The starting design is an 87-residue minibinder that sits along an exposed strand of its target, a blue (type 1) copper domain-containing protein from Deinococcus. All structures and binding outcomes here are computed, and none has been measured.

Target sequence: MDKRLIIGTLTGLGLLAACMPSMAQTTTPAAAPAAQAVAKPTEITMKLNEWTMGMDMPDMKVKGAVTFNLENVGKFPHTLAIRGKIGDKDIMISSAVLKAGEKTSLTVTLPAGTYTTYCPVGKHEAQGMKADLVVE

Starting design: EAYIFTSEDFRRFGRMPRATLERFLREVARQMPGMSDAQIRELRRRLLEILNSGKSDMEKFFRIFGVLVEFGIPESLIDLLRAMLRQ

Folding the sequences together gives this model.
């Protein structure tokens, strides 16, 4: 029987999947002093309100992936958007809009750099719904 | 999930042709029966004010996106507008 393997196919696809850095499962060989496998994402809670992003971390400085746990504790619609540069490209990422009392989560993995988190609704950013995110 | 926009989108949204805006608003009216005619007129007014401003394409995009989310435009219609602009 087989062949195997299959696991060879998985290993071969693992080779191909290792060419897909964000989605591939990474298996670290034994004995490497290199870091363990993937560290858990930093979790940041944002209690969106008038007029703050309401994060539970005074300065958002993170390594690797970050999960934003969002709750709109205000009266107006709010959302999390993130803008910045990756290479030469300007980017903007946004969660869905949250009505009062709604919750959602957004997980992002961004290259090292400084990004702006903000609420794009109306004039909310200018009123104070803005905070830097530093990815190391 | 999340929306992801790049510099190309910023340019295309910021330079939205009037014909594309009107096509999009017809789809909003058709697909969002809960929006009144007055709400559609206000959405048009807000978007035209941004498009006719002297702001950069990137600033126009951020303001356009903010208006769309303020009016509760669903992801599917925002994606439709993006597709219309890429034609």
């Amino acid at each position: 029987m087989d062949k195997r393997l299959i696991i060879g196919t998985l290993t071969g696809l693992g080779l191909l999947a290792a060419c897909m850095p964000s989605m591939a499962q990474t298996t670290t060989p034994a004995a490497a002093p290199a870091a363990q496998a993937v560290a858990k994402p930093t979790e940041i809670t944002m209690k969106l309100n008038e007029w703050t992003m309401g994060m539970d971390m005074p300065d958002m400085k993170v390594k690797g992936a970050v999960t934003f746990n969002l709750e709109n504790v205000g009266k107006f619609p709010h959302t999390l958007a993130i803008r910045g540069k990756i290479g030469d490209k300007d980017i903007m990422i946004s969660s869905a809009v949250l009505k009062a009392g709604e919750k959602t989560s957004l997980t992002v993995t961004l290259p090292a750099g400084t990004y702006t988190t903000y609420c794009p609704v109306g004039k909310h950013e200018a009123q104070g719904m803005k905070a830097d995110l530093v990815v190391e | 999930e999340a929306y992801i926009f790049t510099s190309e989108d910023f340019r295309r949204f910021g330079r939205m042709p009037r014909a594309t805006l009107e096509r999009f608003l017809r789809e909003v009216a058709r697909q969002m029966p809960g929006m009144s005619d007055a709400q559609i007129r206000e959405l048009r007014r807000r978007l035209l004010e941004i498009l006719n401003s002297g702001k950069s394409d990137m600033e126009k995009f951020f303001r356009i996106f903010g208006v769309l989310v303020e009016f509760g435009i669903p992801e599917s219609l925002i994606d439709l507008l993006r597709a219309m602009l890429r034609q």

Binder residues Tyr3, Phe5 and Ser7 form backbone hydrogen bonds with target Ser94, Met92 and Asp90, respectively. The binder's fourth helix lies alongside, and its Phe61, Phe62 and Phe65 join Phe5 and Phe10 around target Met92. Each variant is compared with the parent, meaning the best design up to that point.

## S7D

Binder Ser7, in the first helix, hydrogen bonds to the backbone of target Asp90. What does S7D do?

Result: Predicted binding is about the same, and the parent stays. Asp7 touches target Lys89 and Asp90 and still bonds to the latter, although the backbone-to-backbone pairing goes. The added contact may offset having like charges close together.

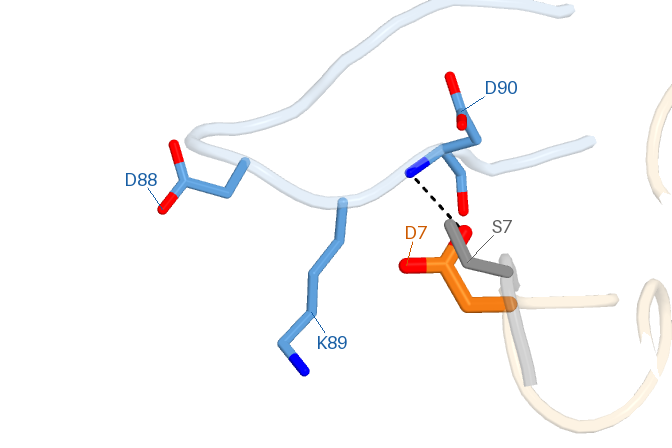
S7D, with the old side chain in gray, the new one in orange, and target Asp88, Lys89 and Asp90 in blue. Dashes in these pictures mark polar contacts in a single prediction; the description keeps to bonds found in a majority of the models.

## F10L and G66A

In the first helix, binder Phe10 rests against target Asp90, Ile91 and Met92, while Gly66 in the fourth grazes the target's Pro120 loop. How do F10L and G66A fare?

Result: The variant comes out far behind in the prediction, with no reliable placement on the target. Leucine may fit poorly, or alanine may crowd the loop, but the effects cannot be separated.

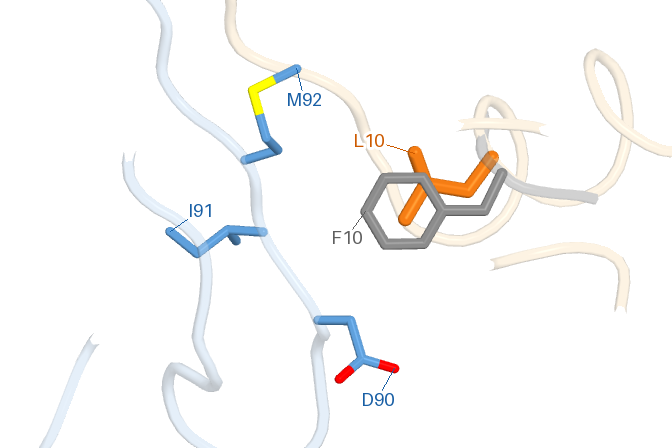
F10L beside target Asp90, Ile91 and Met92, with the variant overlaid on the parent's pose.

## T6R

Thr6, on the binder's strand, only brushes target Asp90 and Ile91. Does T6R make a difference?

Result: The prediction hardly moves, so Thr6 stays. Arginine reaches Asp2 near the target's amino terminus, a contact that seems to add little.

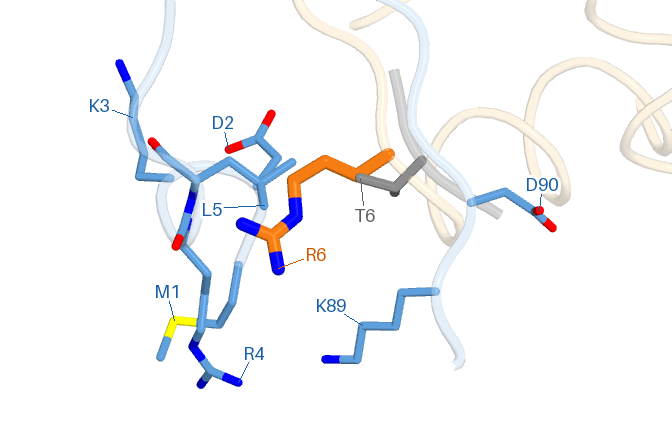
T6R with target residues including Asp2, Lys89 and Asp90.

## I4V

On the same strand, binder Ile4 makes faint contact with target Met92 and Ile93. What follows from shortening it with I4V?

Result: The variant is level with the parent in the prediction and is not kept. Val4 lies against target Ile91 and Ile93. Both side chains are beta-branched and suit a strand, which may make them interchangeable.

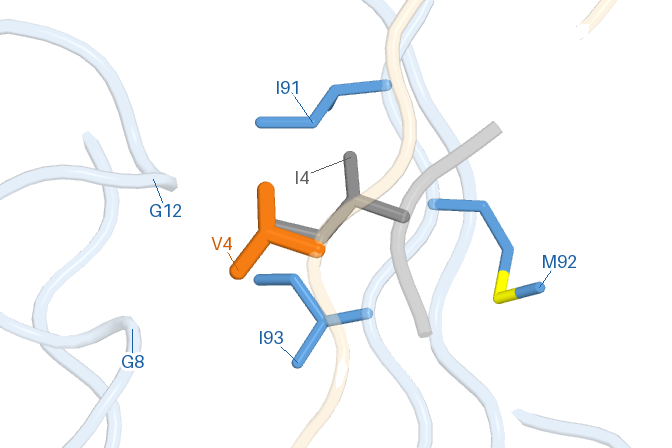
I4V near target Ile91, Met92 and Ile93.

## A2G and F10W

Binder Ala2, just before the strand, skims target Ile93, Ser94 and Leu106, and Phe10 covers target Asp90 through Met92. What happens with A2G and F10W?

Result: Much weaker binding is predicted, and no dependable pose emerges. Tryptophan could be too bulky, and glycine could loosen the start of the strand. Either or both may be responsible.

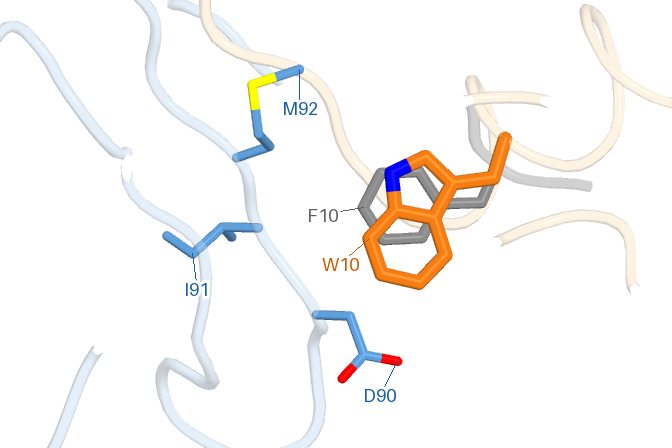
F10W beside target Asp90, Ile91 and Met92.

## S7R and F62W

Binder Ser7 pairs with target Asp90, and Phe62 leans on target Arg83 and Met92. What comes of enlarging both through S7R and F62W?

Result: In the prediction the pair falls far behind, leaving the binder's position uncertain. A larger ring might crowd Met92, or arginine might disturb the end of the strand pairing.

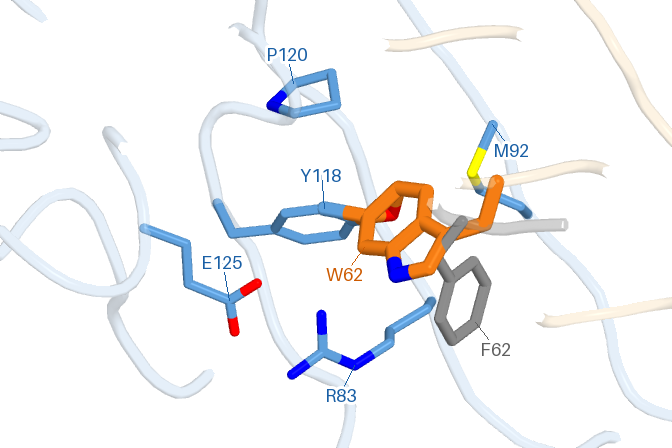
F62W among target Arg83, Met92, Tyr118, Pro120 and Glu125.

## E75M

Glu75, in the binder's fifth helix, has no consistent contact with the target. Does E75M matter?

Result: This variant is predicted to bind much more tightly and becomes the parent. Met75 also lacks a consistent partner here. Elsewhere, binder Tyr3 shifts its packing from target Ser94 to Ser95, and binder Glu70 reaches target Gly122. These small shifts do not explain so large a gain.

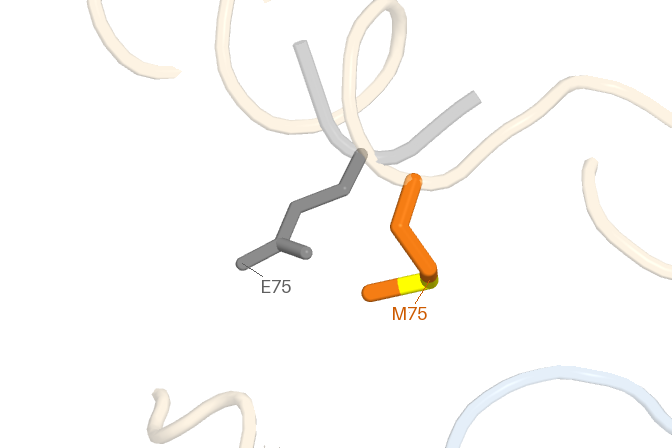
E75M, with no target residue near enough to be drawn.

## M58V and V69M

At opposite ends of the fourth helix, binder Met58 touches target Asp90, and Val69 meets target Val97, Pro120 and Val121. How do M58V and V69M compare?

Result: They come out behind in the prediction and are dropped. Val58 nearly loses Asp90, while Met69 keeps its partners and adds target Thr79. Binder Phe62 gains target Tyr118, and Tyr3 loses target Ser95. The shorter reach at position 58 is one possible cause.

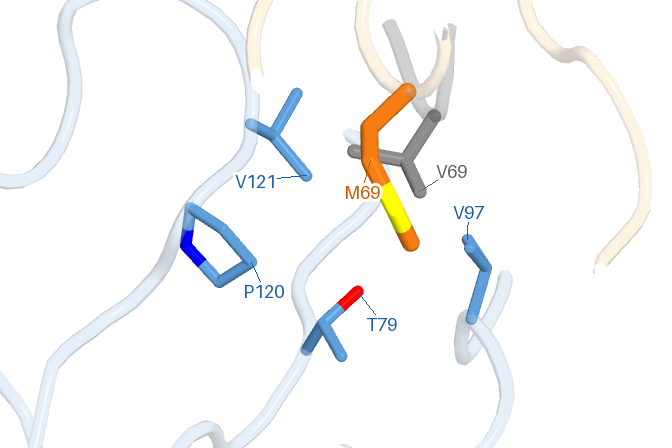
V69M with target Thr79, Val97, Pro120 and Val121.

## F65S and E70Y

Binder Phe65 spans target Met92, Ser94 and Pro120, and Glu70, on the same helix, touches target Val121 and Gly122. What is the effect of F65S with E70Y?

Result: The variant is predicted to bind far more weakly and cannot be placed with confidence. Serine probably leaves a hollow between the target's strand and loop, though the tyrosine may also contribute.

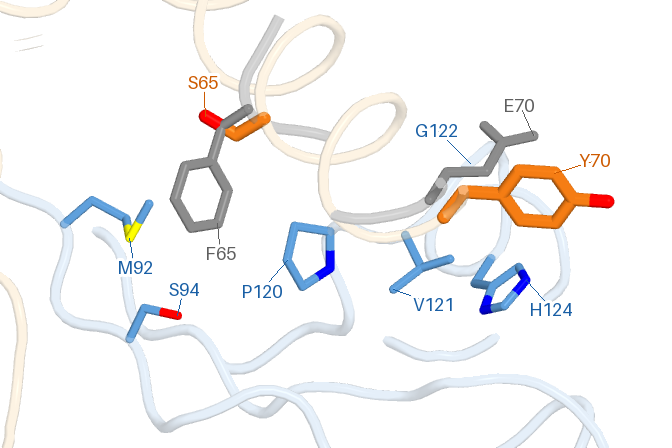
F65S and E70Y with target Met92, Ser94, Pro120, Val121 and Gly122.

## F10M

Binder Phe10 lies over target Asp90, Ile91 and Met92. What if F10M replaces the ring with a flexible chain?

Result: Predicted binding holds about steady, and the parent is unchanged. Met10 touches the same residues, and binder Ile4 picks up target Ile91. An aromatic ring appears unnecessary if a nonpolar chain can adapt to this surface.

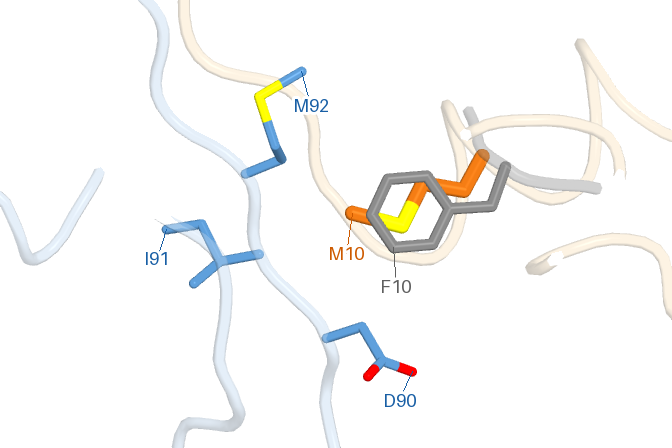
F10M beside target Asp90, Ile91 and Met92.

## E1Q and F10M

The binder's terminal Glu1 lightly touches target Ser94, Ser95, Ala96 and Ser105, and Phe10 still covers target Asp90 through Met92. What does E1Q do together with F10M?

Result: The pair comes out ahead in the prediction, and both changes are carried forward. Gln1 remains loosely engaged, now also brushing target Leu106, while Met10 and Ile4 behave as in the previous variant. Since F10M alone is neutral, removing the glutamate's charge may help, by itself or in combination. The contacts offer no clear reason.

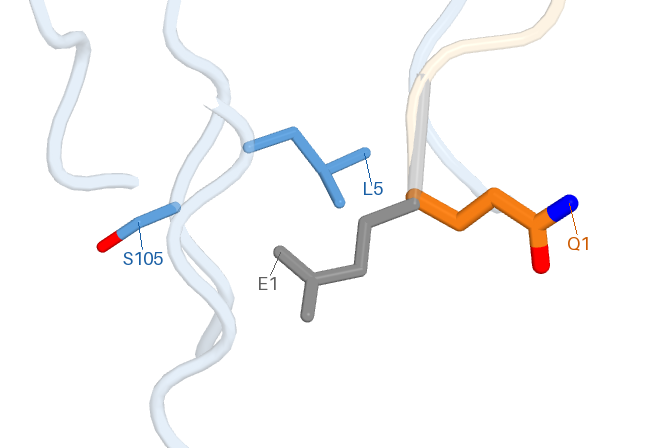
E1Q near target Leu5 and Ser105.

## M10E

Binder Met10 now occupies the surface of target Asp90, Ile91 and Met92. How does M10E, of similar length, fare?

Result: Predicted binding is much weaker, with no trustworthy pose. Glutamate would bring a negative charge into a largely nonpolar patch next to Asp90, probably paying for both lost water and repulsion.

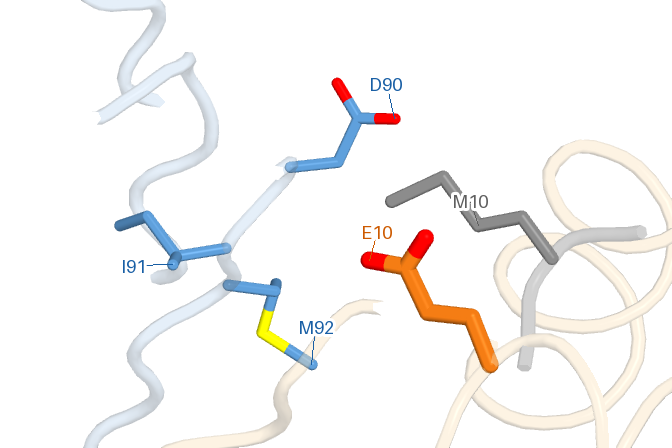
M10E beside target Asp90, Ile91 and Met92.

## K55L and F62E

Binder Lys55 sits in a loop without lasting target contact, while Phe62 presses on target Arg83 and Met92. What do K55L and F62E bring?

Result: They land far behind the parent in the prediction. Leu55 stays unengaged. Glu62 forms a salt bridge with Arg83, but gives up Met92 and approaches the like charge of target Glu125. The helix also loses contact with target Pro120 and Gly122. Lost packing plausibly outweighs the salt bridge, although K55L is not ruled out.

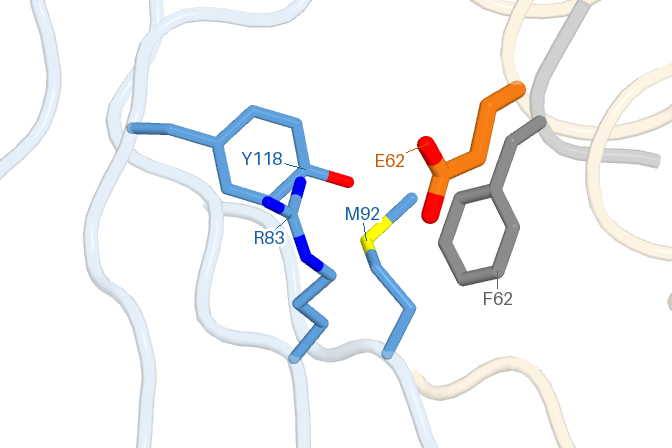
F62E with target Arg83, Met92 and Tyr118.

## M58K

Binder Met58 lies against target Asp90. What happens when M58K puts a positive charge there?

Result: Tighter binding is predicted, making this the new parent. Lys58 keeps the packing against Asp90 and adds a salt bridge to it. That attraction seems to outweigh repulsion from nearby target Lys85.

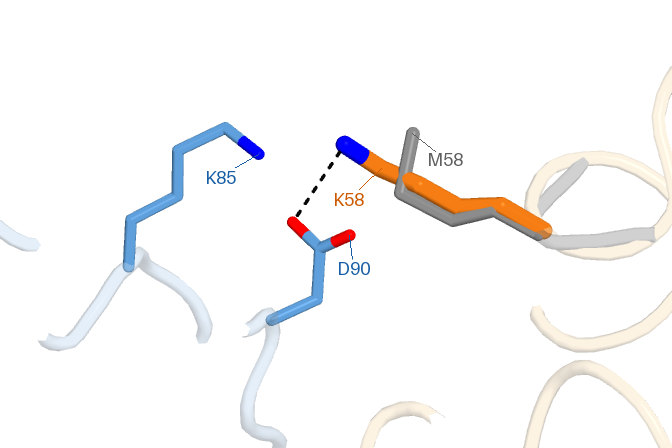
M58K with target Lys85 and Asp90.

## Y3F and F65Y

Binder Tyr3 pairs with the backbone of target Ser94 and touches Ser95, while Phe65 contacts target Met92, Ser94 and Pro120. What if Y3F removes a hydroxyl and F65Y adds one?

Result: The prediction is roughly a tie, and neither change is kept. Both rings retain their contacts, Tyr65 hydrogen bonds to Ser94, and binder Ile4 meets target Leu5. The rings probably matter more than the hydroxyls, though opposing effects could cancel.

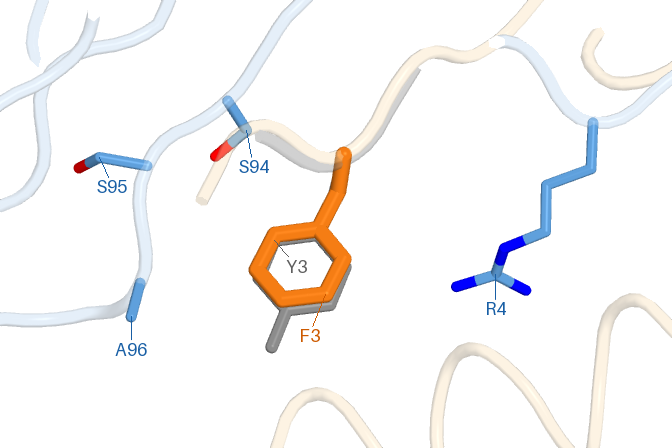
Y3F near target Arg4, Ser94, Ser95 and Ala96.

## F5M and K58Y

Binder Phe5 holds target Met92 through backbone pairing and packing, and Lys58 forms the salt bridge to target Asp90. Where do F5M and K58Y leave the design?

Result: It comes out far behind in the prediction. Met5 keeps both kinds of contact, and Tyr58 touches Asp90 without a salt bridge. Losing the charge pair likely costs something, and methionine may cover Met92 less fully than the ring.

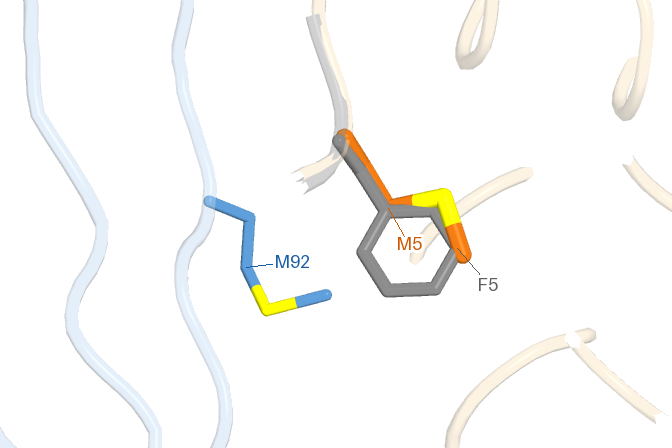
F5M beside target Met92.

## A2Q

Binder Ala2 makes only glancing contact with target Ile93, Ser94 and Leu106. What does the longer side chain of A2Q do?

Result: Little changes in predicted binding, so Ala2 remains. Gln2 rests on Leu106 and hydrogen bonds to the backbone of target Thr107. At the interface's edge, such a bond may merely replace one with water.

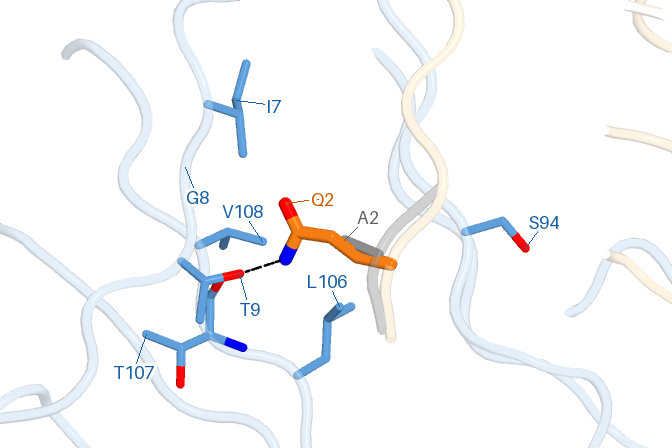
A2Q with target residues including Ser94, Leu106 and Thr107.

## F62V

Binder Phe62 contacts target Arg83 and Met92. How does the smaller, still nonpolar side chain of F62V compare?

Result: The variant is predicted to bind much more weakly. Val62 has no stable contact with the target, which suggests that this position needs reach as well as nonpolar character.

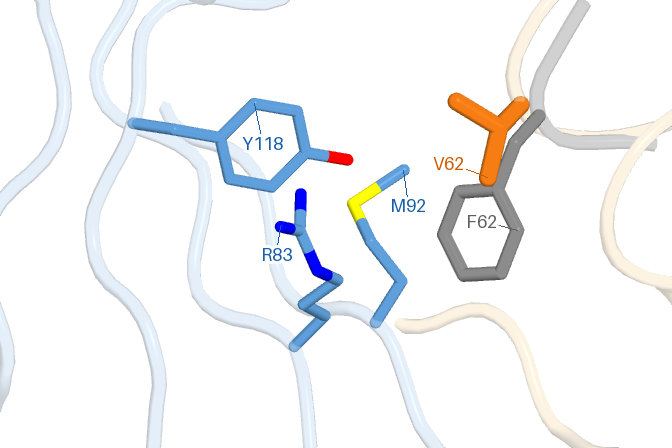
F62V with target Arg83, Met92 and Tyr118.

## F62Y

The parent retains Phe62 against target Arg83 and Met92. What does adding a hydroxyl through F62Y do?

Result: The two are about even in the prediction, and the parent stands. Tyr62 keeps both partners, consistent with a site suited to a six-membered aromatic ring.

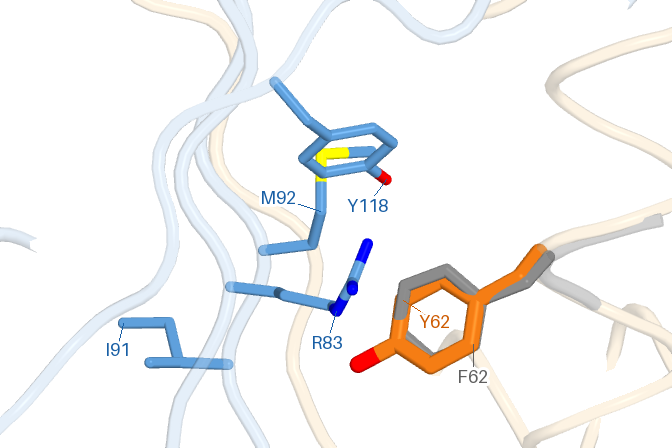
F62Y with target Arg83, Ile91, Met92 and Tyr118.

## The best design

The best design carries E1Q, F10M, M58K and E75M. It is predicted to bind much more tightly than the start, with a confidently modelled interface in which binder Met75 now touches target Ala96.

Final sequence: QAYIFTSEDMRRFGRMPRATLERFLREVARQMPGMSDAQIRELRRRLLEILNSGKSDKEKFFRIFGVLVEFGIPMSLIDLLRAMLRQ

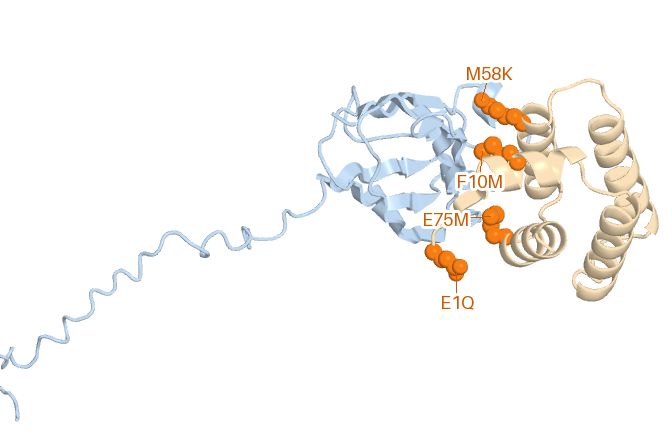
The whole final complex, with the target pale blue, the binder pale orange and side chains that differ from the start as orange spheres.

## What does this target want from a binder?

The predictions favor backbone pairing from binder positions 3, 5 and 7 to target Ser94, Met92 and Asp90, with a nonpolar cluster around Met92 from binder positions 5, 10, 61, 62 and 65. Position 62 suits phenylalanine or tyrosine, and position 10 phenylalanine or methionine. Rings at 5 and 65 also look worth keeping, although that evidence comes from paired changes.

Around this core, they favor lysine at binder position 58 opposite target Asp90 and, for less clear reasons, methionine at 75 and glutamine at 1 (tested alongside Met10). They argue against glutamate at 10 and valine at 62 and, less certainly, against leucine at 10, glutamate at 62 and tryptophan at either. Extra peripheral contacts from positions 2 and 6 bring little predicted benefit.